The starting design is a 90-residue minibinder that lays its second and third helices against a hydrolase from Lentisphaerae bacterium ADurb.Bin242.

Target sequence: MIIAVDFDNTIARTTFPEIHDEIAGAVAALSRFQNAGHTVILWTCREGKCLDEAILWLAGRGFTPDCVNCNSEKQIAEWGTDPRKIGADVYIDDRNALCEINWKRIEEFVNRKAVVSNE

Starting binder: SRLRRVVREALESLEEEEVREAVRNITRNAAGSERKEKALRGFYTVLLRRKLRERGYSEEEIEELVEEAAEILAEEVARRIERGEIPDNN

Predicted complex (target, then binder):
């Protein structure tokens, strides 16, 4: 599956552009998604220096996104186009309606969805 | 070439202790050699951007330099892995 995830107040508590603490379990869950064969897209409003620093912050914790603010190459090839919207099977963002970020529950959801999609 | 020299000098000027910790964590978390190498290339690309910015290049210049350096970065990462300069997972 393709999973799109925001950074600010989704992976880390932030006061933009300042990065504070990791939201509990975020990096470990994202790493497990990659190791399970999912594509993880970092989809953030950060750009330039602020974006680079978020990527380096993640790298220091051992996580590197597959794509940043772009559709995966596989998805572009399948569509024959690269639309502005990031296409994903799951969107993880603290601003999603009816959503509160809990990485344990997010991981359970992703794992259930992956099983159903394979059926 | 001059581009290769700029890239190598920037990579060599990185603070080794911080870089080593990040590389260890990335290689521990990445499953398989292909994902590991892709992750390390991405990491070094962003480090290159940081270093070029410190050297006074504009964001437009950095974008062009990094794009032109993509193959050079891939070669540097692969060579460093082969030489044991970047730790492998056990």

On the binder's third helix, F43, V46 and L47 cover a hydrophobic patch around the target's L56. To one side, the binder's R50 and R53 pair with the target's E53 and D52, and to the other, its R35 pairs with the target's D66. The second helix contributes N25, I26 and N29, along the target's stretch from A59 to G62. All structures and effects on binding here come from prediction, so they are plausible guesses and not measurements.

The R53K variant ranks worse than the start. Lysine keeps the salt bridge to the target's D52 but no longer rests against its K49, and the binder's R50 loses its own salt bridge. Positive charge alone seems insufficient here, and arginine's longer reach may matter.

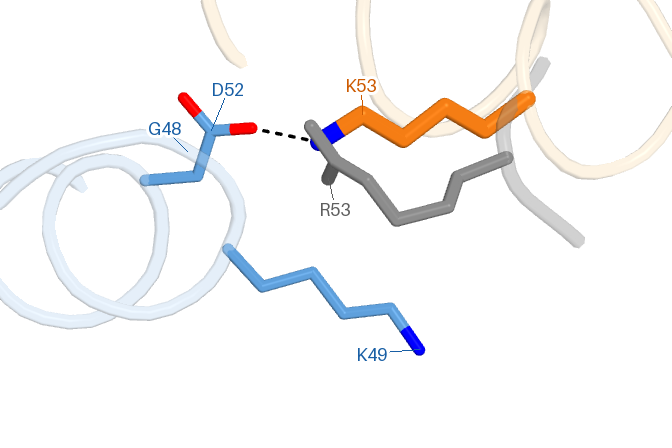
R53K beside target G48, K49 and D52, with the old side chain gray, the new one orange and the target's residues blue. Only one of the repeated predictions is pictured each time, with dashes for its possible hydrogen bonds; the text counts only contacts that most of the models share.

With V46T, predicted affinity is higher, and this becomes the running best. Threonine is close to valine in shape and touches the same target residues, D52, I55 and L56, while the binder's K38 gains a salt bridge to the target's D66. A hydroxyl may suit the polar edge of the patch, though no new local contact explains the gain.

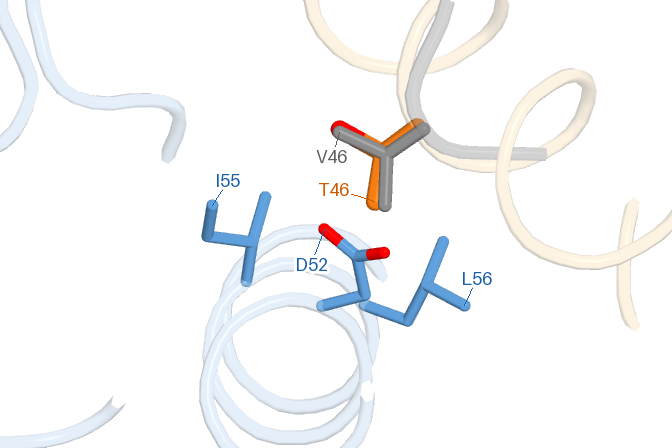
V46T with target D52, I55 and L56.

R35T+F43I+L47A+E59L ranks far worse than the running best, and the binder no longer finds a convincing placement. The mutations remove the arginine that reaches the target's D66, shrink the cover over its L56, and replace a glutamate that only grazed its G48 and K49. Their effects cannot be separated.

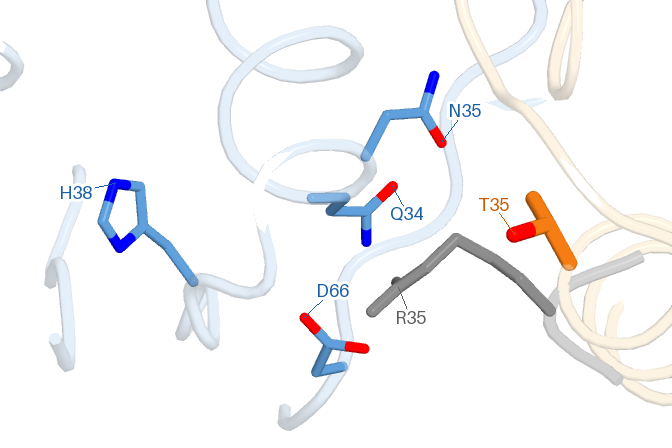
R35T near target Q34, N35, H38 and D66, with the variant laid onto the earlier design's pose.

A30Y makes the modelled interaction stronger and joins V46T in the running best. The alanine, on the second helix, only brushed the target's N35. Tyrosine lies against the target's Q34 and hydrogen-bonds to both that residue and the backbone of T64. The binder's R35 and K38 also gain bonds to the target backbone, and together these apparently outweigh the contacts that its N29 and A31 lose with the target's N35.

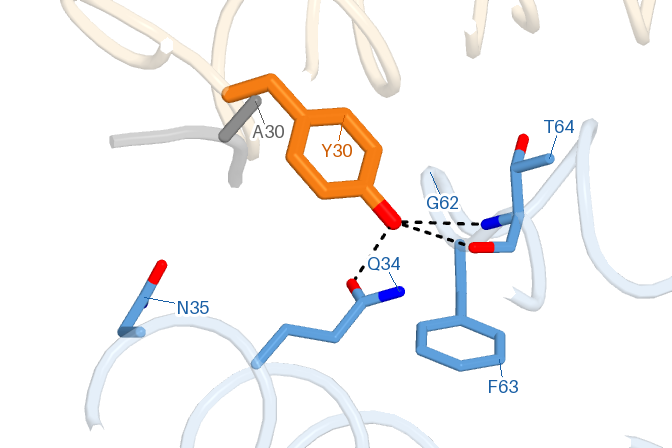
A30Y with target Q34, N35, G62, F63 and T64.

For R35T on its own, predicted binding is weaker. The arginine lay along the target's Q34, hydrogen-bonded to the backbone of Q34 and H38, and paired with D66. Threonine is too short for this and merely skims the target's N35. The binder's K38 forms a salt bridge with D66, but that does not appear to compensate.

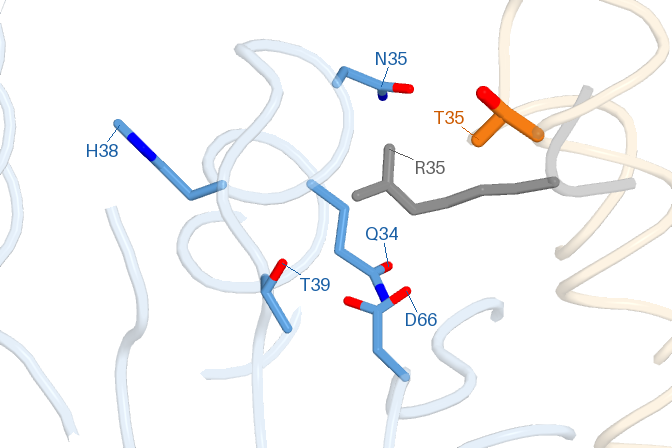
R35T with target Q34, N35, H38, T39 and D66.

R35L also ranks worse. Leucine offers more hydrocarbon than threonine, but it has no charge or side-chain hydrogen-bond donor, and only a glancing contact with the target's D66 remains. Hydrophobic bulk seems a poor substitute for arginine's polar tip.

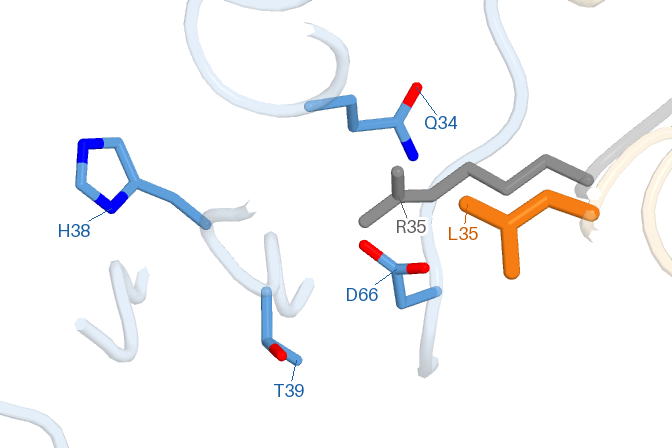
R35L with target Q34, H38, T39 and D66.

With A22Q+I26M+Y30R+F43W, predicted affinity is far lower. Arginine at 30 reproduces none of the tyrosine's hydrogen bonds, and tryptophan at 43 hardly meets the target's L56 and A59, where phenylalanine sat closely. Methionine keeps the target's A59 but loses G62, and position 22 stays peripheral. The aromatic replacements are the likeliest causes, though neither is isolated here.

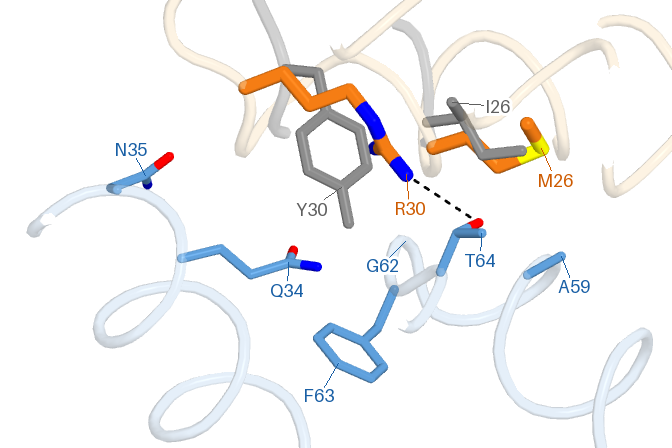
Y30R and I26M with target Q34, N35, A59, G62, F63 and T64.

E21D leaves predicted binding about the same and is not carried forward. Neither acid makes a lasting contact with the target, so shortening this second-helix side chain has little to disturb.

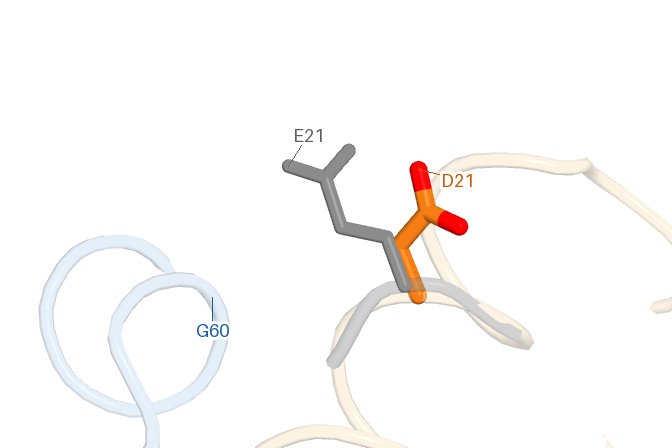
E21D with target G60.

The modelled interaction gets weaker with R35E. Glutamate holds none of the arginine's contacts and may be repelled by the target's D66, while the binder's I26, K38 and A39 lose contacts too. Since the neutral replacements also fall short, the shared cause is probably the loss of a long, positively charged donor.

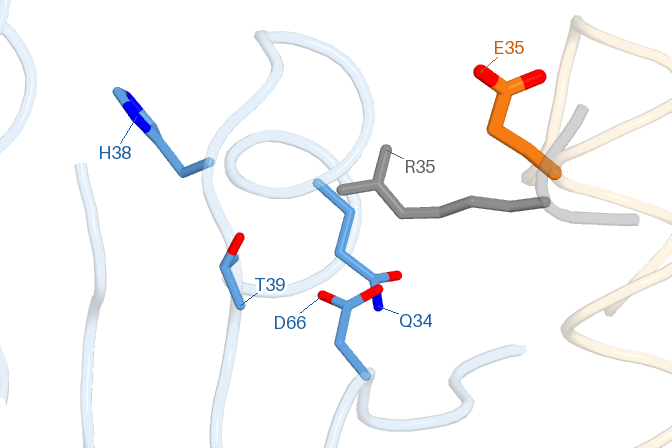
R35E with target Q34, H38, T39 and D66.

A39Y ranks far worse. The alanine, on the third helix, sat against the target's T64. Tyrosine keeps that contact and adds hydrogen bonds to the target's Q34 and D66, but the binder's R35 lets go of Q34 and its K38 loses the backbone of D66. The ring seems to intrude on a site its neighbours already serve well.

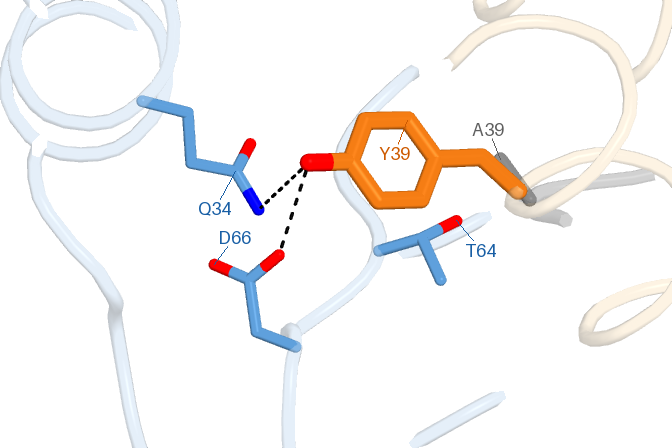
A39Y with target Q34, T64 and D66.

Predicted affinity is higher for E15D+T27N+N29Q+E71D, and all these mutations pass into the running best. Only position 29 is in steady contact with the target. Asparagine hydrogen-bonded to the backbone of the target's G62, whereas the longer glutamine bonds to its N35 and the backbone of S31, while resting on S31 and G62. The binder's I26 meanwhile slips off the target's A59. N29Q is the most plausible contributor, but it is not tested alone.

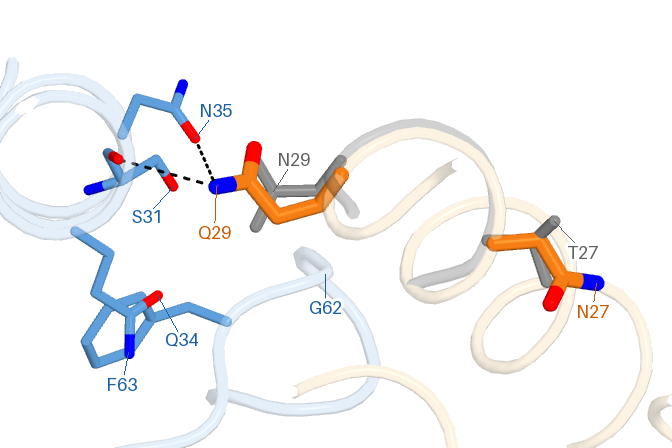
N29Q and T27N with target S31, Q34, N35, G62 and F63.

I26F gives weaker predicted binding. Isoleucine touched just the target's G62, and phenylalanine spreads over A59, F63 and T64 as well. The contacts do not explain the drop, but a broader footprint is clearly no guarantee of a better rank.

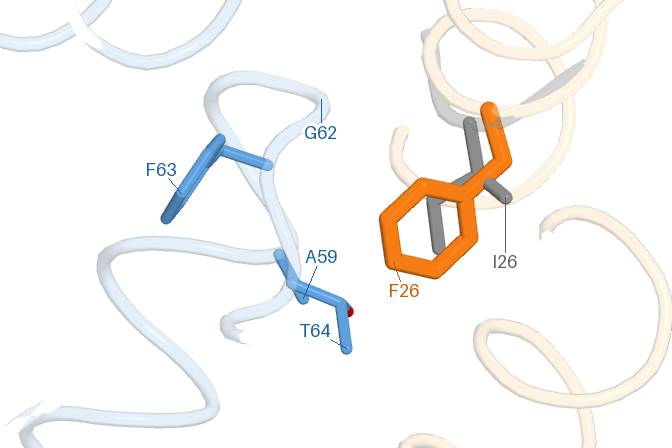
I26F with target A59, G62, F63 and T64.

With Y30L, the modelled interaction gets much weaker. Leucine loses the tyrosine's hold on the target's Q34 and T64, and the binder's Q29 gives up its bond to the target's N35. This single mutation supports the idea that position 30 benefits from a long, flat side chain with a hydrogen-bonding tip.

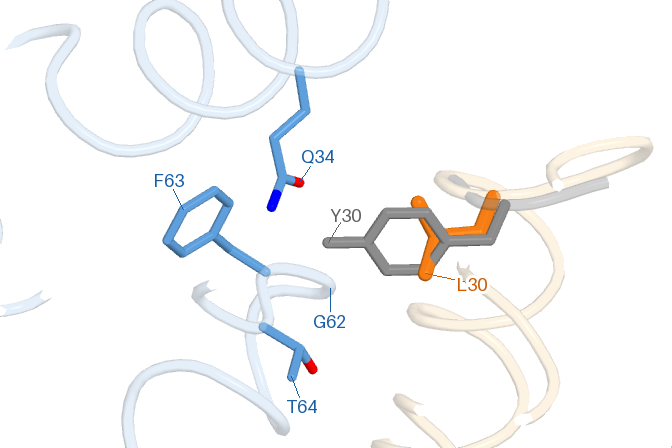
Y30L with target Q34, G62, F63 and T64.

F43H ranks far worse, leaving no reliable bound arrangement. Phenylalanine covered the target's L56 and A59, and histidine's smaller, polar ring is presumably a poor match for those nonpolar side chains. Together with tryptophan's loose fit in the earlier combination, this suggests that being aromatic is not enough.

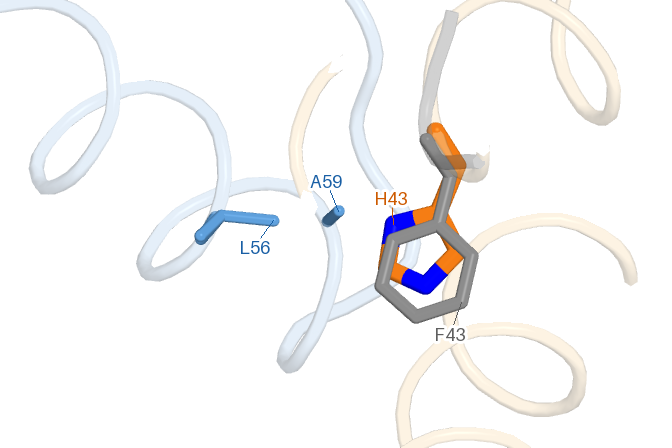
F43H near target L56 and A59, with the variant laid onto the earlier design's pose.

For A39Q, predicted affinity is lower. Glutamine keeps alanine's contact with the target's T64 and hydrogen-bonds to its backbone and to Q34, and the second helix gains some contacts too. However, the binder's Y30 no longer lies against Q34, and its Q29 loses the target's N35 and G62. Like tyrosine at this position, glutamine seems to win its bonds at its neighbours' expense.

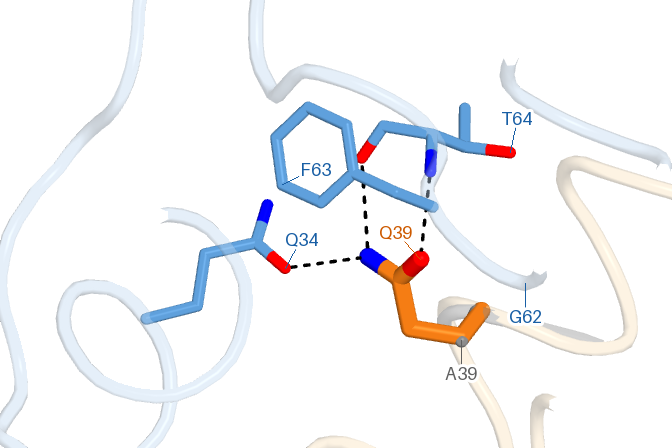
A39Q with target Q34, G62, F63 and T64, with the old binder laid onto the new pose.

N25A+L47R+R49H+R50K makes predicted binding much weaker, and no dependable pose emerges. In the running best, N25 bonded to the backbone of the target's G60, L47 lay on its L56, R49 leaned on its D52, and R50 bridged to its E53. Putting a charge beside L56 could be costly, but no single mutation can be blamed.

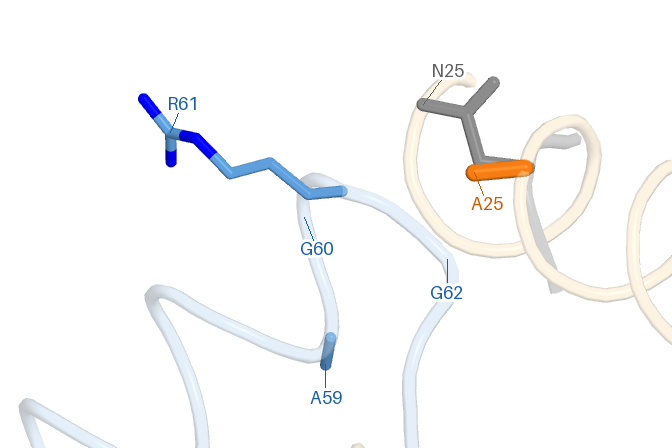
N25A near target A59, G60, R61 and G62, with the variant laid onto the earlier design's pose.

The best design overall is E15D+T27N+N29Q+A30Y+V46T+E71D, which ranks far better than the start and has a confidently predicted interface.

Final binder: SRLRRVVREALESLDEEEVREAVRNINRQYAGSERKEKALRGFYTTLLRRKLRERGYSEEEIEELVEEAADILAEEVARRIERGEIPDNN

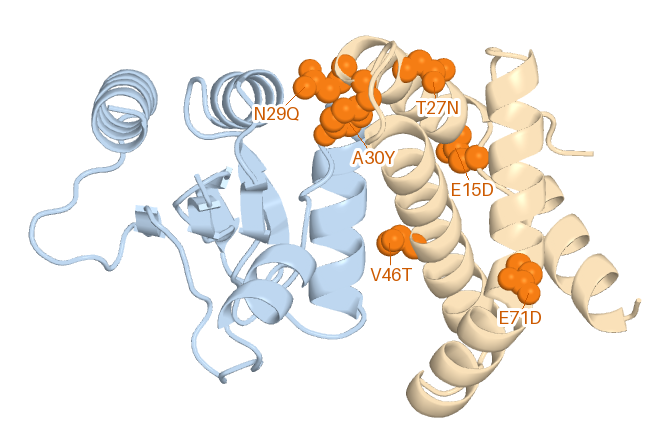
The final complex, with the target pale blue, the binder pale orange and the side chains that differ from the start as orange spheres.

Against this target, the predictions favor a hydrophobic centre with well-placed polar groups around it. The target's L56 and A59 call for phenylalanine at binder position 43, with L47 alongside and a compact threonine at 46. Its acidic D52 and E53 are met by arginines at 53 and 50, although only 53 is tested alone.

Around the target's Q34, T64 and D66, the predictions favor tyrosine at binder position 30, arginine at 35 and a small alanine at 39 that leaves them room. On the second helix, N25 and Q29 supply further hydrogen bonds, and isoleucine is preferred to phenylalanine at 26. The changes to avoid are a polar ring at 43, leucine at 30, lysine at 53, shorter neutral or acidic residues at 35, and larger side chains at 39, even when they bring hydrogen bonds of their own.